# Nanobody mutants against a bAvd family protein

The target is a diversity-generating retroelement protein of the bAvd family, from Bacteroidota, possibly a single domain of it: MRDFRKYDVYHDAIEFAISIYKTTGSFPDAEKFNLVSQLQRAAVSISANVAEGAGRSTSKDFARFISQSLGSANECETLLVIASRLNLVADLELNHLIEDLQSIQKRLAGLRKTLLSSNTSNKYH

The starting nanobody, numbered sequentially along the chain: EVQLVESGGGLVQPGGSLRLSCAASGRTFRDHRMGWFRQAPGKGRELVASIYTVSGYTYYPDSVEGRFTISRDNAKRMVYLQMNSLRAEDTAVYYCAAGGFGRDEGAYAYWGQGTQVTVSS

The predicted pose of the binder on its target:
Amino acid sequence: MRDFRKYDVYHDAIEFAISIYKTTGSFPDAEKFNLVSQLQRAAVSISANVAEGAGRSTSKDFARFISQSLGSANECETLLVIASRLNLVADLELNHLIEDLQSIQKRLAGLRKTLLSSNTSNKYH
Amino acid sequence: EVQLVESGGGLVQPGGSLRLSCAASGRTFRDHRMGWFRQAPGKGRELVASIYTVSGYTYYPDSVEGRFTISRDNAKRMVYLQMNSLRAEDTAVYYCAAGGFGRDEGAYAYWGQGTQVTVSS
């Protein structure tokens, strides 16, 4: 069984989720149950799906959860673009969040490729 | 911007111990991971310990595993490296670094000036 705590991308996603909580903390109350809720849920789901996938018995099952994690990361990027267009996030902060998120997306895609192509469960990304 | 200042280096006998300190100052942003690197004369920089800022997960290469311990005090904005059972090959300049995602030195955006550790009898 894989230890999810040994995957760097799991910890990267935790750090990113906290950044999202800090950023959305300054959003207007009107967005509390819409953009804030959706961003925070999607950000938390990135790491949660990595952890759940690591508990699965096959590389294909793990890869399926990594695909879900990638989906959540893409959702975060989309919601951040929307928030930026609504002037809820300053350009510098948005750029940092997008850079962090794209690094996570690249790491997740690499992990998925490894899981599907080599049928191996032991590489940590 | 984050500024990093190391202290605690010096001369120590083999088998001895040292504790390095890194004081962080300035605005906190993009410091997802703190690390200690070392560079011996004529060698590249080598990561010897890292710690994630939020999760607290630590990493050590085999060369120092069990001998070095990284820790942090968030209230004081301090990062420490406890080095035990020191060997001659641990002689190097030690750097504190802060940055984002990845283990290599390219992932770290902020660096201290370094502190010399010399292990000699």

All structures and binding effects described here are computed predictions, not measurements.

Mutant 1. The first mutation is H to Y at position 32, in the binder's CDR1, where the histidine rests against target E15 and hydrogen-bonds to D100. The mutant is far inferior by the score, and the starting design remains the parent sequence. No reliable complex is predicted; the longer ring may not fit between these acidic residues.

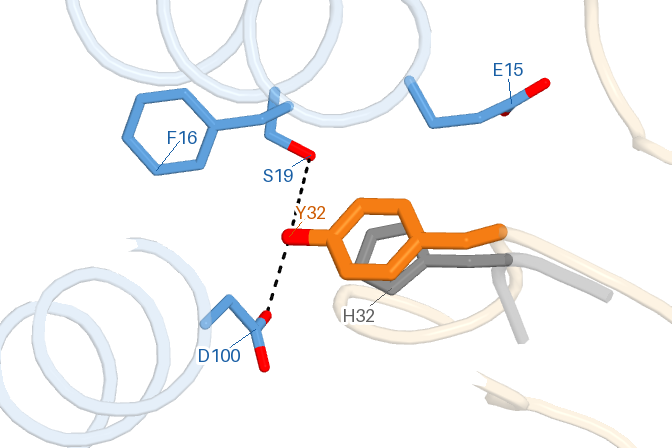
H to Y at position 32 near target E15, F16, S19 and D100, with the old side chain gray, the new one orange and target residues blue. Here and below, any dashes link polar atoms that lie close in one sampled model; the description keeps to bonds found in a majority of the models.

Mutant 2. In CDR2, S to T at position 55 alters a serine that touches and hydrogen-bonds to target H11, while its backbone bonds to E15. This mutant is superior by the score and becomes the parent sequence. Threonine keeps those interactions and reaches I14, probably through its added methyl group. That seems to outweigh binder Y57 losing target R5 and binder R33 nearing the like-charged target R107.

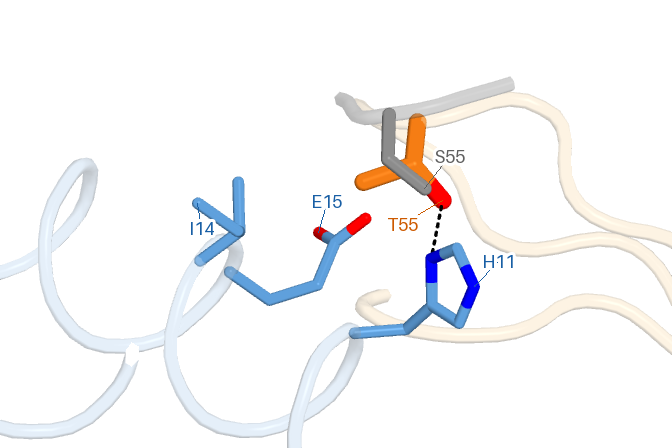
S to T at position 55, with target H11, I14 and E15.

Mutant 3. Y to Q at position 52 replaces a CDR2 tyrosine that lies against target H11, D12 and E15 and hydrogen-bonds to D12 and the backbone of D8. By the score, the mutant is far inferior to the parent sequence. Its placement on the target is uncertain. Glutamine can form hydrogen bonds but likely cannot replace the ring's broad surface and reach.

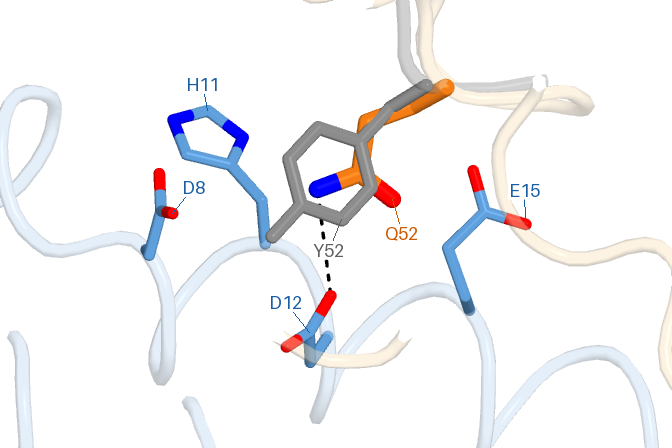
Y to Q at position 52, with target D8, H11, D12 and E15.

Mutant 4. The CDR3 arginine changed by R to L at position 103 forms a salt bridge with target D8. The result is inferior by the score. Leucine only grazes D8, and the loss of the charge pair is the likely cost.

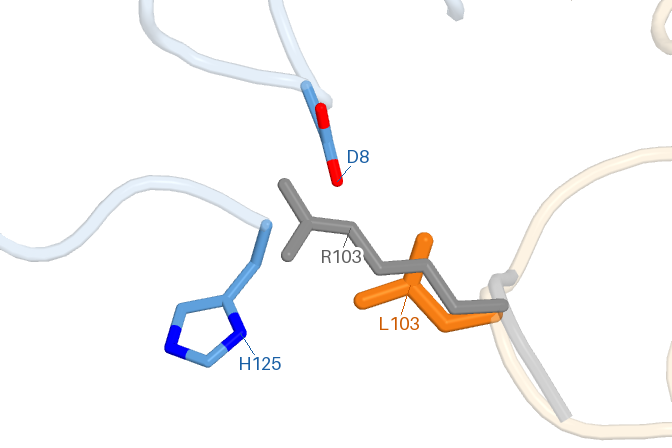
R to L at position 103, with target D8 and H125.

Mutant 5. Y to L at position 57 removes a CDR2 ring that leans on target H11. The score rates this mutant inferior. Leucine still meets H11, and binder R30 gains packing against target D100. A flat aromatic ring may suit the histidine better than a branched aliphatic group does.

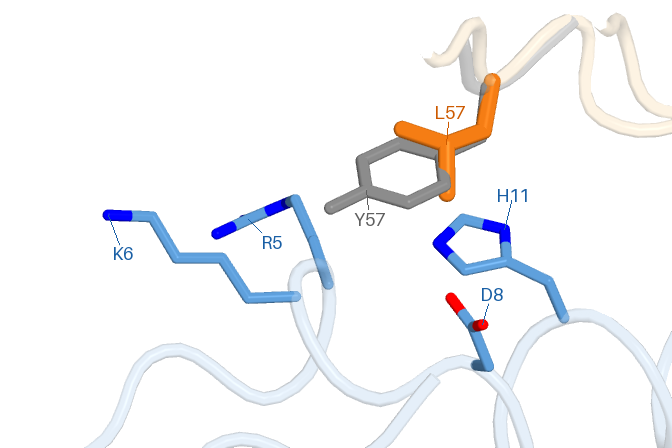
Y to L at position 57, with target R5, K6, D8 and H11.

Mutant 6. R to H at position 33 changes a CDR1 arginine that forms salt bridges with target D8 and D12 and sits near target R107. The mutant proves far inferior by the score, with no dependable binding arrangement predicted. Shorter and mostly uncharged, histidine probably cannot bridge the aspartates.

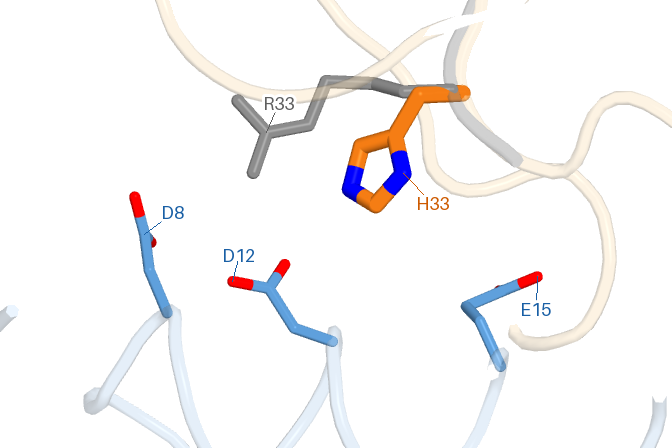
R to H at position 33, laid onto the parent sequence's pose, with target D8, D12 and E15.

Mutant 7. Y to Q at position 57 puts an amide in place of the ring beside target H11. It is inferior to the parent sequence by the score. Contact with H11 persists, as with leucine, which suggests that the shape and area of the contact matter.

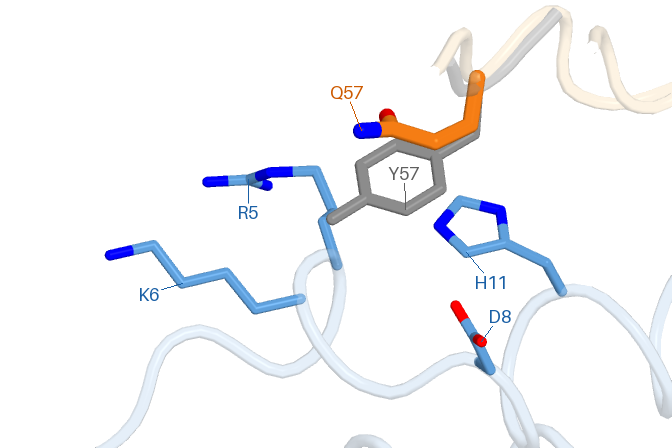
Y to Q at position 57, with target R5, K6, D8 and H11.

Mutant 8. T to I at position 53 affects a CDR2 residue whose backbone hydrogen-bonds to target E15. By the score, this is an inferior sequence. The backbone bond survives, so the contacts do not explain the decline.

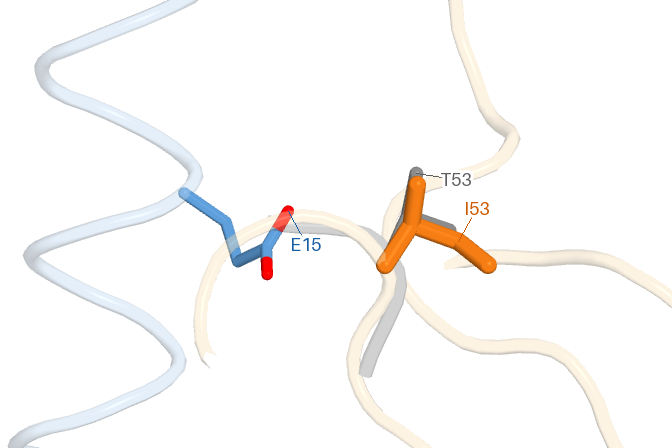
T to I at position 53, with target E15.

Mutant 9. With R to T at position 33, a small polar residue replaces the arginine paired with target D8 and D12. The score marks the mutant as far inferior. Threonine makes no lasting contact with the target, and binder Y52 loses its bond to the D8 backbone. Together with the histidine result, this points to a need for length and positive charge.

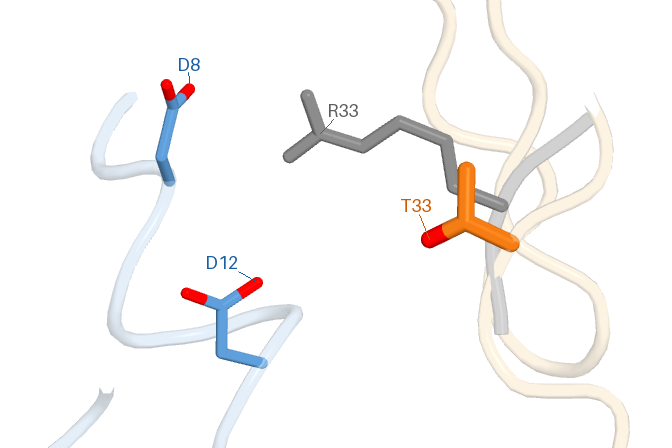
R to T at position 33, with target D8 and D12.

Mutant 10. H to R at position 32 lengthens the side chain that contacts target E15 and D100. The mutant is inferior by the score. Arginine forms a salt bridge with D100 but leaves E15, and binder R30 loses target H96, E99 and D100. Binder V54 gains target I14, and Y57 gains R5 and K6, apparently without making up the loss. Like tyrosine, arginine may be too large here.

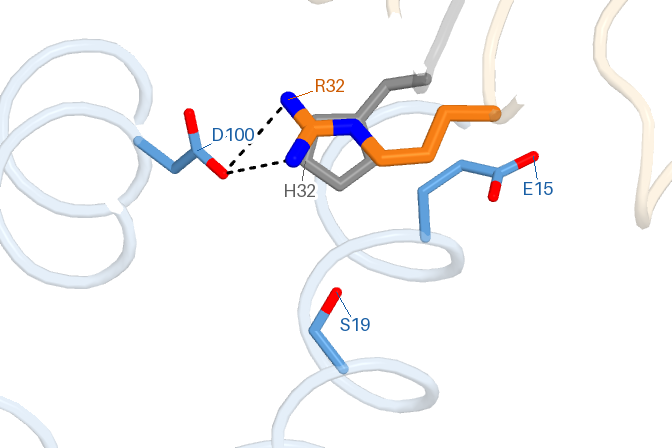
H to R at position 32, with target E15, S19 and D100.

Mutant 11. F to I at position 101 exchanges a CDR3 ring nestled against target D12, E15, D100 and I104. The outcome is inferior by the score. Isoleucine trades E15 for target S103 and keeps the rest. It probably fills this space less fully than the ring does.

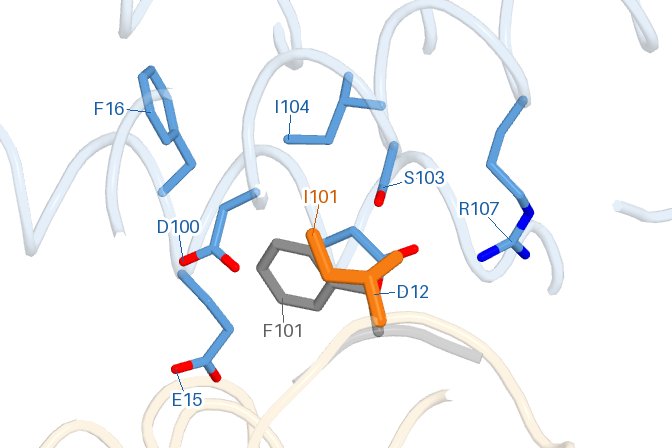
F to I at position 101, with target D12, E15, F16, D100, S103, I104 and R107.

Mutant 12. Y to N at position 57 sets a short amide where tyrosine meets target H11. This mutant is far inferior by the score. Asparagine still touches H11, but binder Y52 loses its hydrogen bond to the target D8 backbone. The tyrosine at 57 may help support its neighbor, a role the shortest replacement fills least well.

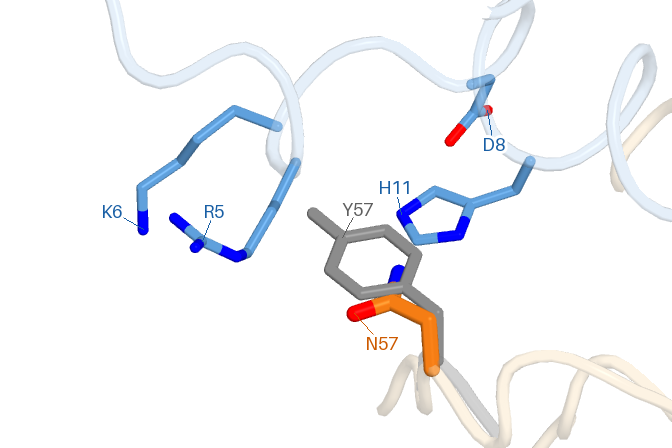
Y to N at position 57, with target R5, K6, D8 and H11.

Mutant 13. G to H at position 99 adds a side chain at a CDR3 site with no stable target contact. Superior by the score, the mutant becomes the parent sequence, carrying T55 and H99. The new histidine hydrogen-bonds to target D100, while binder H32 gives up that bond and instead touches and bonds to D12. Binder R33 is no longer close to target R107, and F101 loses E15. The gain plausibly comes from giving each aspartate its own histidine and easing a repulsion.

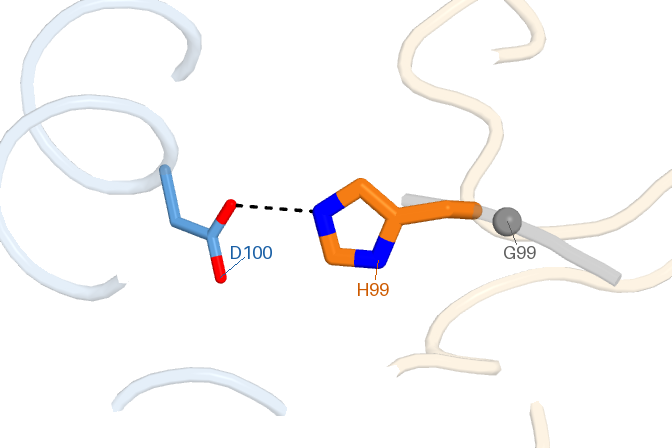
G to H at position 99, with target D100.

Mutant 14. T to I at position 55 removes the hydroxyl from a residue that touches target H11 and I14 and hydrogen-bonds to H11 and, through its backbone, E15. The score places it far inferior to the parent sequence, and the complex cannot be modelled with confidence. Serine and threonine can both bond to H11, so losing that ability while adding bulk is the likely problem.

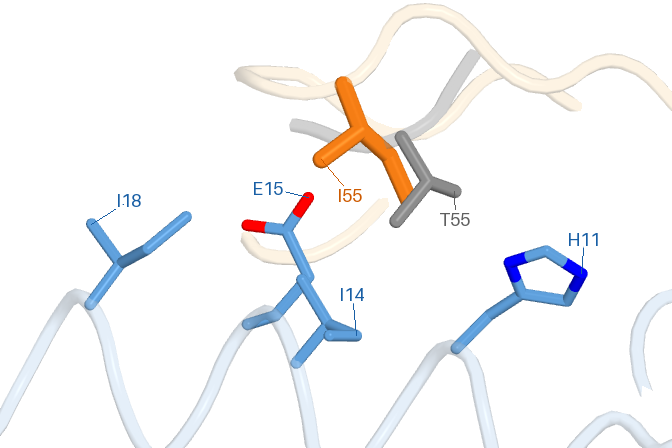
T to I at position 55, with target H11, I14, E15 and I18.

Mutant 15. A to G at position 107 trims a CDR3 residue that has no persistent contact with the target. The mutant is superior by the score and is carried forward as the parent sequence. Glycine makes no lasting contact either, though binder F29 now lies against target K22. The contacts offer no direct explanation; added backbone freedom may let the loop settle differently.

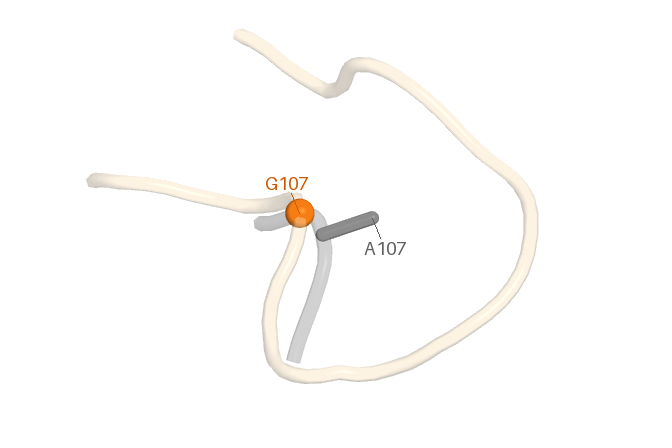
A to G at position 107, with no target residue close enough to be drawn.

Mutant 16. G to W at position 102 places a large ring at a CDR3 glycine that just brushes target R107. By the score, it is far inferior. The binder shifts on the target, tryptophan only skims target D100 and S103, and binder F29 loses K22. The loop may need glycine's small size or flexibility.

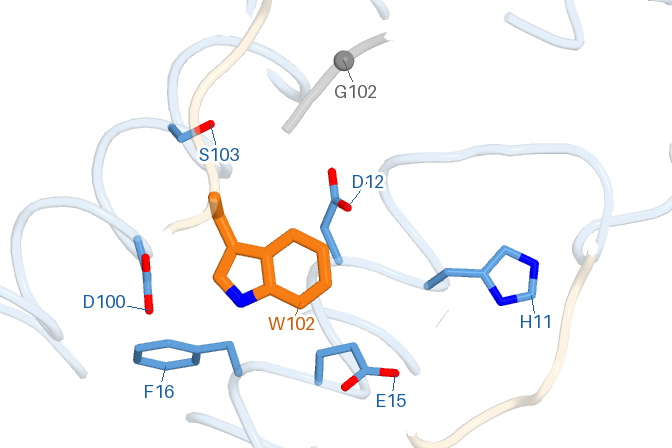
G to W at position 102, with the old binder laid onto the new pose, beside target H11, D12, E15, F16, D100 and S103.

The best design is mutant 15, which combines S to T at position 55, G to H at position 99 and A to G at position 107. It is far superior to the starting design by the score, and its interface is predicted with confidence.

Its sequence is: EVQLVESGGGLVQPGGSLRLSCAASGRTFRDHRMGWFRQAPGKGRELVASIYTVTGYTYYPDSVEGRFTISRDNAKRMVYLQMNSLRAEDTAVYYCAAHGFGRDEGGYAYWGQGTQVTVSS

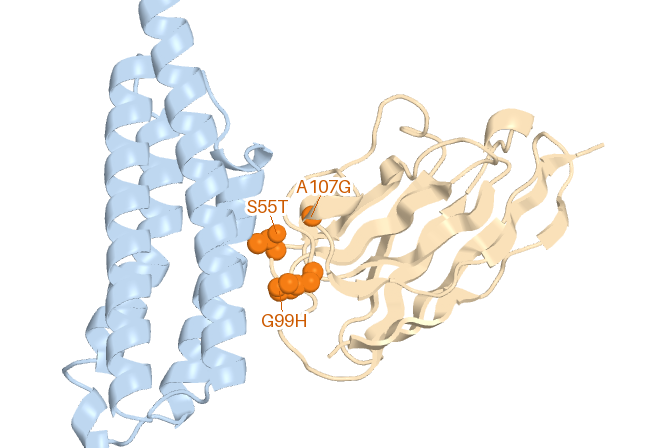
The whole final complex, with the target pale blue, the binder pale orange and the side chains that differ from the start as orange spheres.

On this acidic, helical surface, the predictions favor positive charges and hydrogen-bond donors. In the final model, binder R33 and R103 pair with target D8, and binder R30 pairs with target E99 and D100. Histidines at binder positions 32 and 99 bond to target D12 and D100 respectively, and the backbone of binder residues 53 to 55 holds target E15.

The predictions also favor aromatic rings at binder positions 52, 57 and 101: Y52 across target H11, D12 and E15, Y57 against R5, K6 and H11, and F101 against D12, D100, S103 and I104. Position 55 does best with threonine, which offers a hydroxyl to target H11 and a nonpolar surface to I14. Glycine is preferred to alanine at binder position 107.

The changes to avoid, by these predictions, are replacing those rings with smaller side chains, removing the arginines that face target D8, enlarging binder positions 32 or 102, and putting isoleucine at 53 or 55.